# Fitting a nanobody to an FHA domain

The target is an FHA domain-containing protein from Chloroflexota.

Target sequence: MSNEPERNVFLIINQQITPLIKDVTSFGRLLDNDVVLQDESISRHHAEICSEDGKYILIDKNSTSGTFVNGRRIARCVLNSGDLISLATLQIMFVNNNSKIADHSALATNNLVLKSNRKGDPDGA

Starting nanobody: QLQLVESGGGLVQAGGSMRLSCAASRNIIDYILGWHRQAPGKQRELVAKILGSDTLYADSVKGRFTISRDNTKNTVYLQMNSLKVEDTAVYYCAARGPFSALPYWGQGTQVTVSS

Predicted starting complex, target first:
């Protein structure tokens, strides 16, 4: 019997899956971030992803090298599944299986996030 | 695959000291290393983290507990001084690689502080 389609939200960083389970997930070089990034181009507190009513908002925290979504520098951006985030030169893919993708191109299809038996969210530390 | 094995737990009187050890199966120099604890019926909580020379402690243990590591032995330590009954818990070693928020966990070691 197949499982229900997996509805989860996660990042892919350097080929590793990082579930987004907190309301706010912080990124930076310092140890008090949720995702600690050991790279000199990353600011101490570089960016955050905030969850609001099923939407995910990426916020730049006055980083030195910038925060980008699909190549565009942003201060604040609502994330869509498949968006490519760059913190300085570090690339992160955002995946949201629980959200509809607004259809405004041939490559984006509303309600076509395929049913899959993807693994569920692990508990984060 | 990283494996973590805690040791050093046991019974200790309030006010006493104890050192926990966590041996890693391979090199941990670039890992964020930490200790967490879980009392019965409670959620697991952070006790201390270390990355390089940087450390972070829970407020409840500052000044009493010290995290340290010996990279030549692939081991992380938790020195616990001035122990209180409320420090009673299973203590877990955690290790998190670069770019990952998903830690590897040890099986835990029981610390029991009696009055």
């Amino acid at each position: 019997m197949s499982n229900e389609p997996e509805r989860n939200v996660f990042l892919i960083i350097n080929q590793q899956i990082t579930p987004l389970i907190k309301d706010v997930t912080s990124f930076g070089r310092l140890l008090d971030n949720d995702v600690v990034l050991q790279d000199e181009s990353i600011s101490r507190h570089h960016a955050e992803i905030c969850s609001e009513d099923g939407k995910y908002i990426l916020i730049d925290k006055n980083s030195t090298s910038g925060t980008f979504v699909n190549g565009r520098r942003i201060a604040r951006c609502v994330l869509n599944s498949g968006d490519l985030i760059s913190l300085a030169t570090l690339q992160i893919m955002f995946v949201n299986n629980n959200s509809k993708i607004a259809d405004h191109s041939a490559l984006a299809t509303n309600n076509l996030v395929l049913k899959s038996n993807r693994k569920g969210d692990p508990d984060g530390a | 695959q990283l494996q973590l094995v805690e040791s050093g737990g046991g019974l200790v009187q309030a006010g006493g000291s104890m050192r926990l050890s966590c041996a890693a199966s391979r090199n941990i120099i670039d890992y964020i290393l930490g200790w967490h604890r879980q009392a019965p019926g409670k959620q697991r909580e952070l006790v201390a983290k270390i990355l390089g020379s940087d450390t972070l402690y829970a407020d409840s243990v500052k000044g009493r507990f010290t995290i340290s590591r010996d990279n030549t032995k692939n081991t992380v330590y938790l020195q616990m001084n001035s122990l209180k009954v409320e420090d009673t818990a299973v203590y877990y070693c955690a290790a998190r690689g670069p770019f990952s928020a998903l830690p590897y966990w040890g099986q835990g070691t029981q610390v029991t502080v009696s009055s």

All structures and binding effects here are computed predictions, however plausible, and none is measured. Numbering runs sequentially along each chain, without an antibody scheme.

The starting binder gathers Ile32 (CDR1), Leu51 and Leu56 (both CDR2) around Leu31, a hydrophobic residue in a target loop. In CDR3, Arg96 hydrogen-bonds to the backbone of target Asp34, while binder Phe99 and Leu102 rest against the target's strands.

## Round 1: I32L, G52E, F99I, A101L

Binder Ile32 contacts target Leu31 and Val36, and binder Gly52 has no steady partner. In CDR3, Phe99 lies against target Ile13, Asn14 and Leu37, while Ala101 grazes target Thr18 and Asp34.

Predicted binding is essentially unchanged, so the start remains the working design. The pose shifts: binder Leu101 reaches target Ile13 and Val35 and new hydrogen bonds form, but binder Ile99 makes little contact and Leu32 loses target Leu31. These changes may cancel.

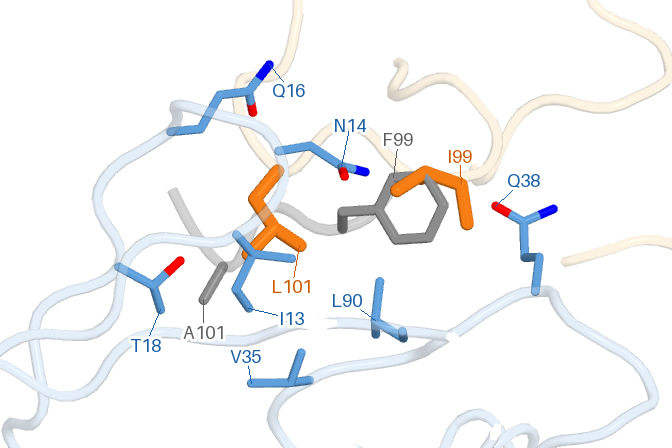
F99I and A101L, old side chains gray and new orange, with target Ile13, Asn14 and Val35 in blue. Dashes in these pictures mark polar contacts in a single prediction; the text counts only contacts that most of the models share.

## Round 2: F99I, A101L

The same CDR3 swaps now come alone, replacing the ring against target Ile13 and the methyl near target Thr18.

The result is a large predicted gain, and this becomes the working design. In a shifted pose, binder Ile99 meets target Ile13, Gln16 and Val35, and binder Leu101 meets target Thr18, Ile21 and Asp34. The backbones of binder Pro98 and Ile99 hydrogen-bond to target Val36 and Thr18, respectively. The aliphatic pair probably seats CDR3 better along the strands, a benefit erased when I32L and G52E accompany it.

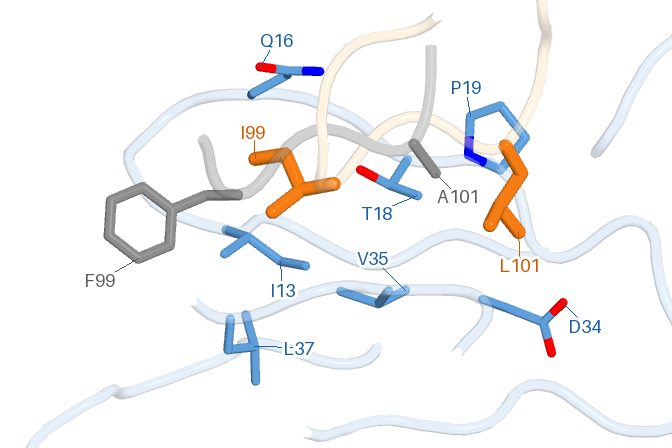
F99I and A101L beside target Ile13, Gln16, Thr18 and Val35.

## Round 3: L51I, D54F

In CDR2, Leu51 contacts target Leu31 and Gln38, and Asp54 brushes that same leucine.

The pair is predicted to be severely damaging. No reliable pose emerges, so contacts cannot explain the loss.

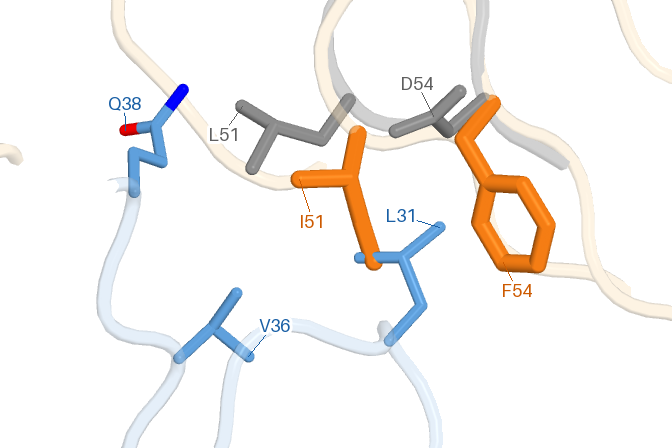
L51I and D54F, overlaid on the earlier pose, near target Leu31 and Gln38.

## Round 4: I32L, T55S, P98N, S100D

Binder Ile32 and Pro98 both lean on target Val36. Binder Thr55 skims target Leu31, and binder Ser100 skims target Gln16 and Asp34.

Predicted binding is greatly reduced. Binder Asn98 keeps the backbone pairing with target Val36 but trades packing for another hydrogen bond; binder Leu32 loses target Leu31, and binder Asp100 has no steady contact. Losing proline's rigidity may matter, though no swap is isolated.

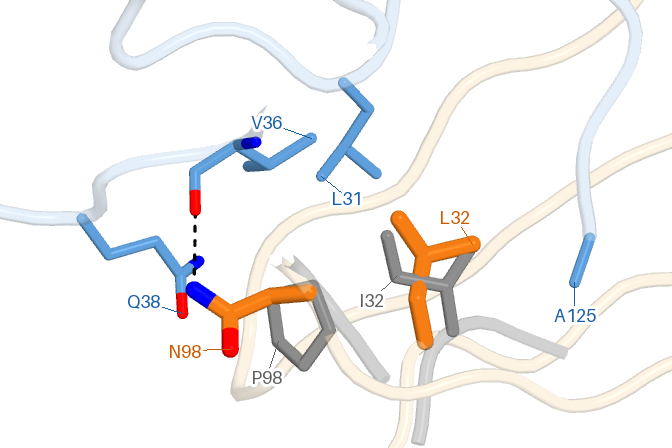
P98N and I32L beside target Leu31 and Val36.

## Round 5: G97N, P103E

Neither Gly97 nor Pro103, both in CDR3, touches the target steadily.

These swaps are predicted to stabilize the complex, and both join the working design. Binder Asn97 hydrogen-bonds to target Gln16, while binder Glu103 finds no partner and Ile99 and Leu101 shed some packing. The new amide bond plausibly outweighs that loss, although either swap could contribute.

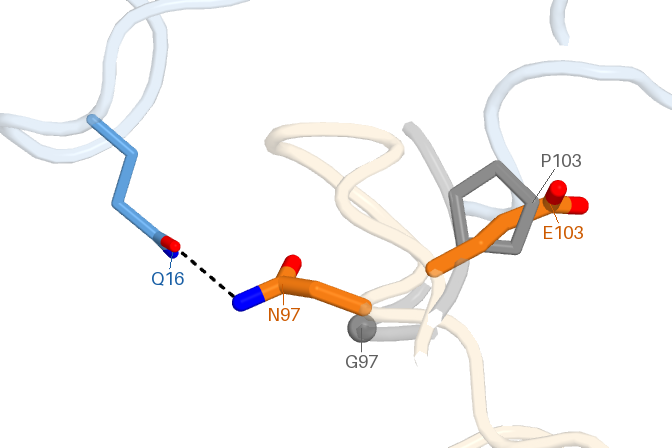
G97N and P103E with target Gln16.

## Round 6: L56V, I99H

Binder Leu56 rests on target Leu31, and binder Ile99 on target Ile13 and Gln16.

A large predicted loss follows. Binder Val56 still reaches the leucine, but His99 no longer touches target Gln16, which also loses its bond to binder Asn97. A flat, polar imidazole may fit here less well than isoleucine.

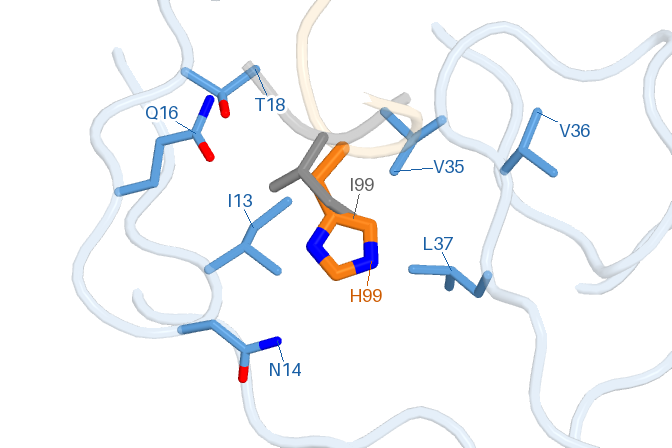
I99H among target Ile13, Gln16 and Thr18.

## Round 7: L51N, R96H

Binder Leu51 spans target Leu31, Val36 and Gln38; binder Arg96 bonds to the backbone of target Asp34.

The pair is predicted to destabilize the complex. Binder Asn51 gains a hydrogen bond to target Gln38 but leaves Val36, and binder His96 has no steady contact. Histidine is probably too short to replace arginine.

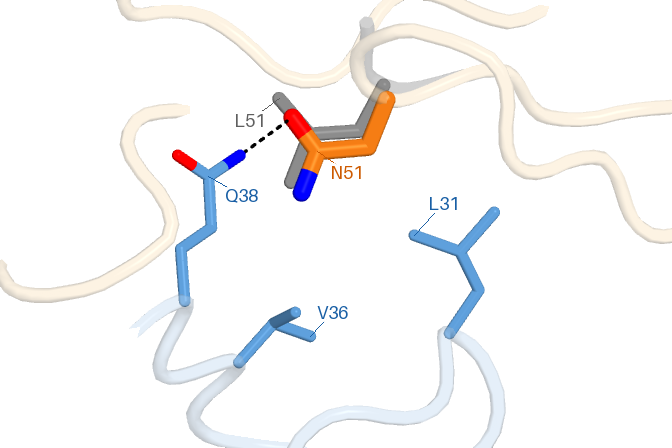
L51N beside target Leu31, Val36 and Gln38.

## Round 8: T55N, L56F

In CDR2, Thr55 lightly touches target Leu31 and Leu56 sits against it.

Predicted binding is sharply reduced. The pose moves, and binder Phe56 has no lasting contact, while Asn55 stays marginal. The ring may be too bulky for leucine's place.

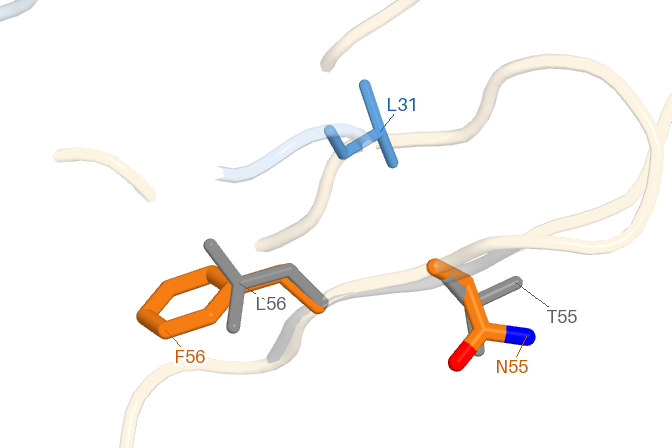
L56F and T55N near target Leu31, with the old binder overlaid on the new pose.

## Round 9: I32L, S100G

Binder Ile32 bridges target Leu31 and Val36, while binder Ser100 skirts the target strand from Gln16 to Pro19.

This brings a predicted loss. Binder Leu32 retains only target Leu31, and binder Gly100 just grazes target Thr18. Glycine may make CDR3 more costly to order.

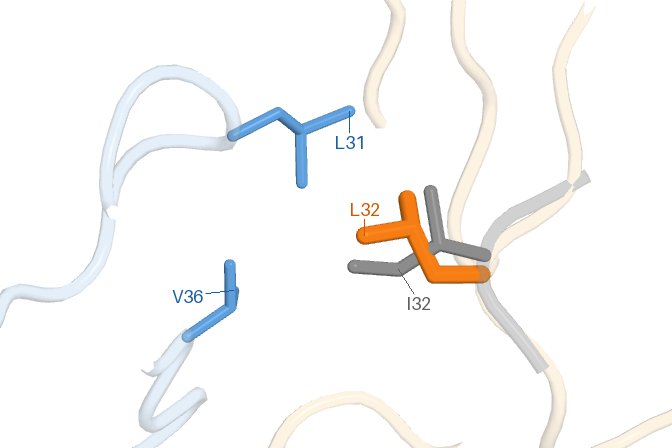
I32L with target Leu31 and Val36.

## Round 10: I50L, L101V

Ile50 in CDR2 hardly reaches target Leu31; Leu101 in CDR3 covers target Thr18 and Val35.

The swaps are predicted to be strongly damaging. Binder Val101 contacts target Pro19 instead, binder Asn97 loses its hydrogen bond, and binder Lys49 stops packing against target Leu31. The shorter valine may unseat CDR3.

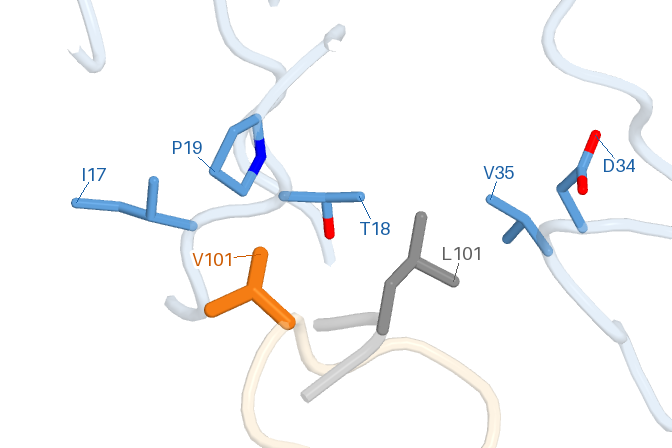
L101V near target Thr18, Pro19 and Val35.

## Round 11: R96K, L101I

Binder Arg96 holds the backbone of target Asp34, and binder Leu101 lies on target Thr18 and Val35.

The predicted loss is large. Binder Lys96 preserves the bond, but Ile101 exchanges target Val35 for Ile21, and the same contacts of binder Asn97 and Lys49 vanish. The parallel with valine suggests that β-branching suits position 101 poorly.

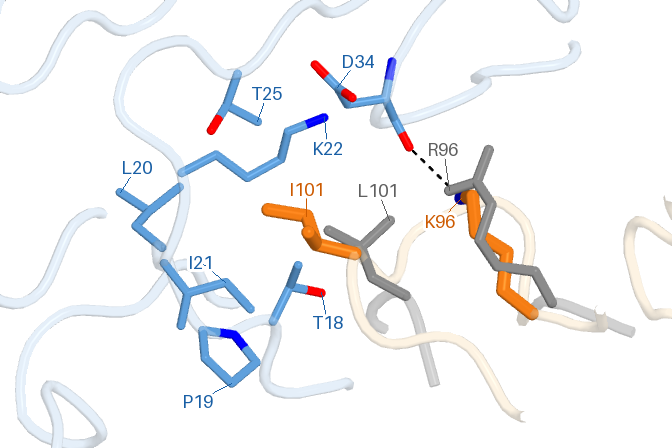
L101I and R96K near target Thr18, Ile21 and Asp34.

## Round 12: D54S, L56F

Binder Asp54 and Leu56 both press against target Leu31.

Predicted binding is reduced. Binder Ser54 keeps its contact, whereas Phe56 scarcely makes one, again suggesting a poor fit for the ring.

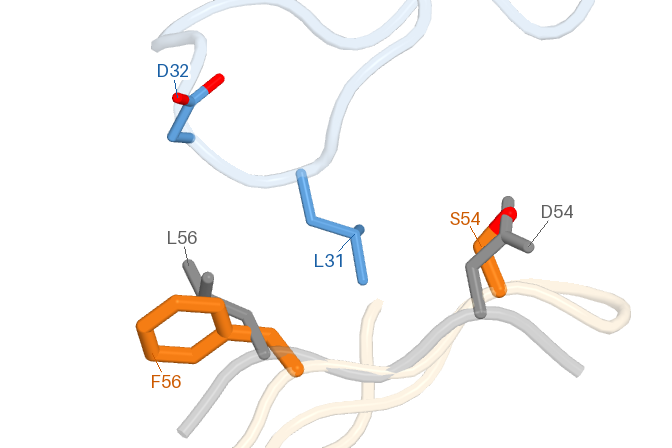
D54S and L56F beside target Leu31 and Asp32.

## Round 13: I32M, R96Y

These swaps replace binder Ile32, against target Leu31 and Val36, and binder Arg96, bonded to target Asp34.

They are predicted to destabilize the complex greatly. The modelled pose is too uncertain to show why.

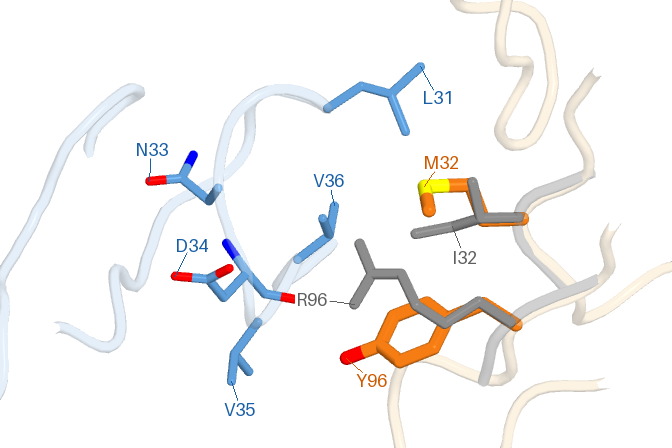
R96Y and I32M, overlaid on the earlier pose, near target Leu31, Asp34 and Val36.

## Round 14: I32L, R96K

The same binder positions change again, one facing target Leu31 and Val36, the other target Asp34.

The pair is predicted to be tolerated, without a clear gain, so the working design stays. Binder Lys96 keeps the backbone bond, probably because it too is a long, flexible donor. Binder Leu32 and Pro98 lose packing against target Val36, perhaps offset by a new bond from binder Leu51's backbone to target Gln38. This makes S100G and L101I the likelier culprits in rounds 9 and 11.

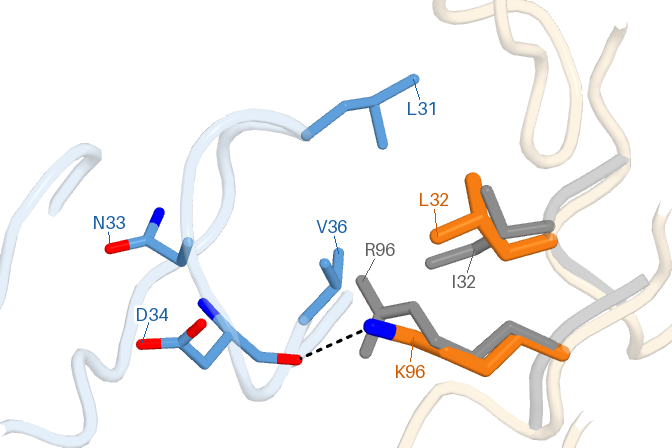
I32L and R96K with target Leu31, Asp34 and Val36.

## Round 16's CDR2 neighbour

Correction of heading aside, the next swaps follow.

## Round 15: G52D, P98G

Binder Gly52 has no steady contact, while binder Pro98 rests on target Val36 and pairs with its backbone.

A large predicted loss results. Binder Asp52 hydrogen-bonds to target Gln38, and binder Gly98 keeps the backbone pairing but loses the packing. As in round 4, removing proline may loosen CDR3, though a cost from aspartate's charge is also possible.

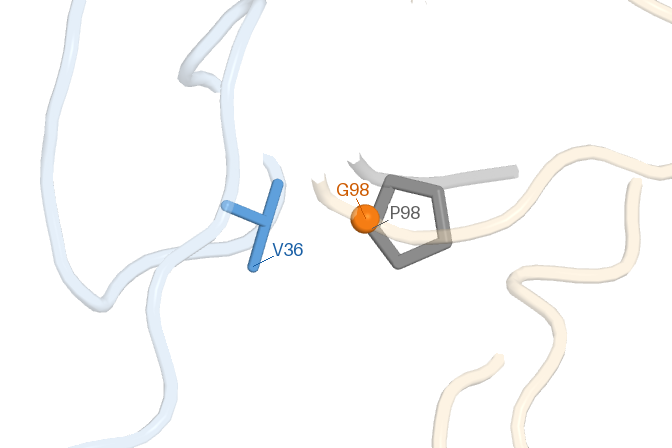
P98G beside target Val36.

## Round 16: I29A, Y31L, I32L, G52N

Binder Ile29 and Tyr31 (CDR1) and Gly52 (CDR2) lack steady contacts; binder Ile32 touches target Leu31 and Val36.

Predicted binding is improved, and all four swaps are kept. Target Gln38 now hydrogen-bonds to binder Asn52, Asp54 and the Leu51 backbone. Binder Leu32 and Pro98 lose packing against target Val36, and binder Ala29 and Leu31 remain without partners. The polar network is a plausible cause, but no single swap can take the credit.

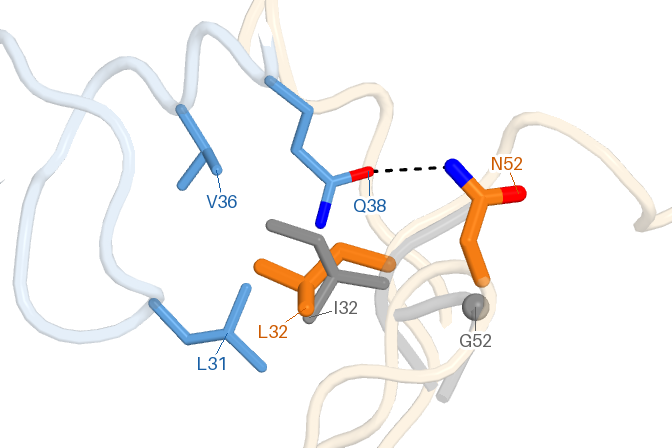
I32L and G52N with target Leu31, Val36 and Gln38.

## The resulting design

The best design comes from round 16 and carries I29A, Y31L, I32L, G52N, G97N, F99I, A101L and P103E, for a large predicted gain over the start and a confidently modelled interface.

Final sequence: QLQLVESGGGLVQAGGSMRLSCAASRNIADLLLGWHRQAPGKQRELVAKILNSDTLYADSVKGRFTISRDNTKNTVYLQMNSLKVEDTAVYYCAARNPISLLEYWGQGTQVTVSS

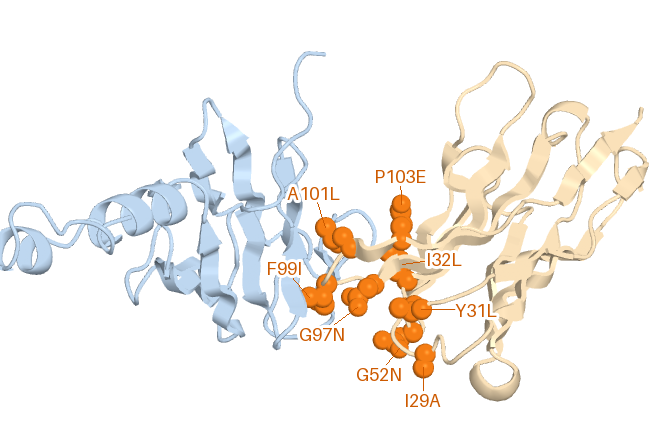
The final complex, target pale blue and binder pale orange, with side chains changed from the start as orange spheres.

## What this target wants

The predictions favor aliphatic side chains around target Leu31: leucine at binder positions 51 and 56, and leucine or isoleucine at 32. Nearby, target Gln38 appears to suit polar partners such as binder Asn52 and Asp54.

In CDR3, they favor arginine or lysine at 96 to reach the backbone of target Asp34, asparagine at 97 for target Gln16, and proline at 98 opposite target Val36. Binder Ile99 and Leu101 supply packing along the target's strands.

Variants with phenylalanine at binder position 56, histidine or tyrosine at 96, histidine at 99, β-branching at 101 or no proline at 98 are all predicted to bind less well. Each includes other swaps, so these are probable rather than isolated features to avoid.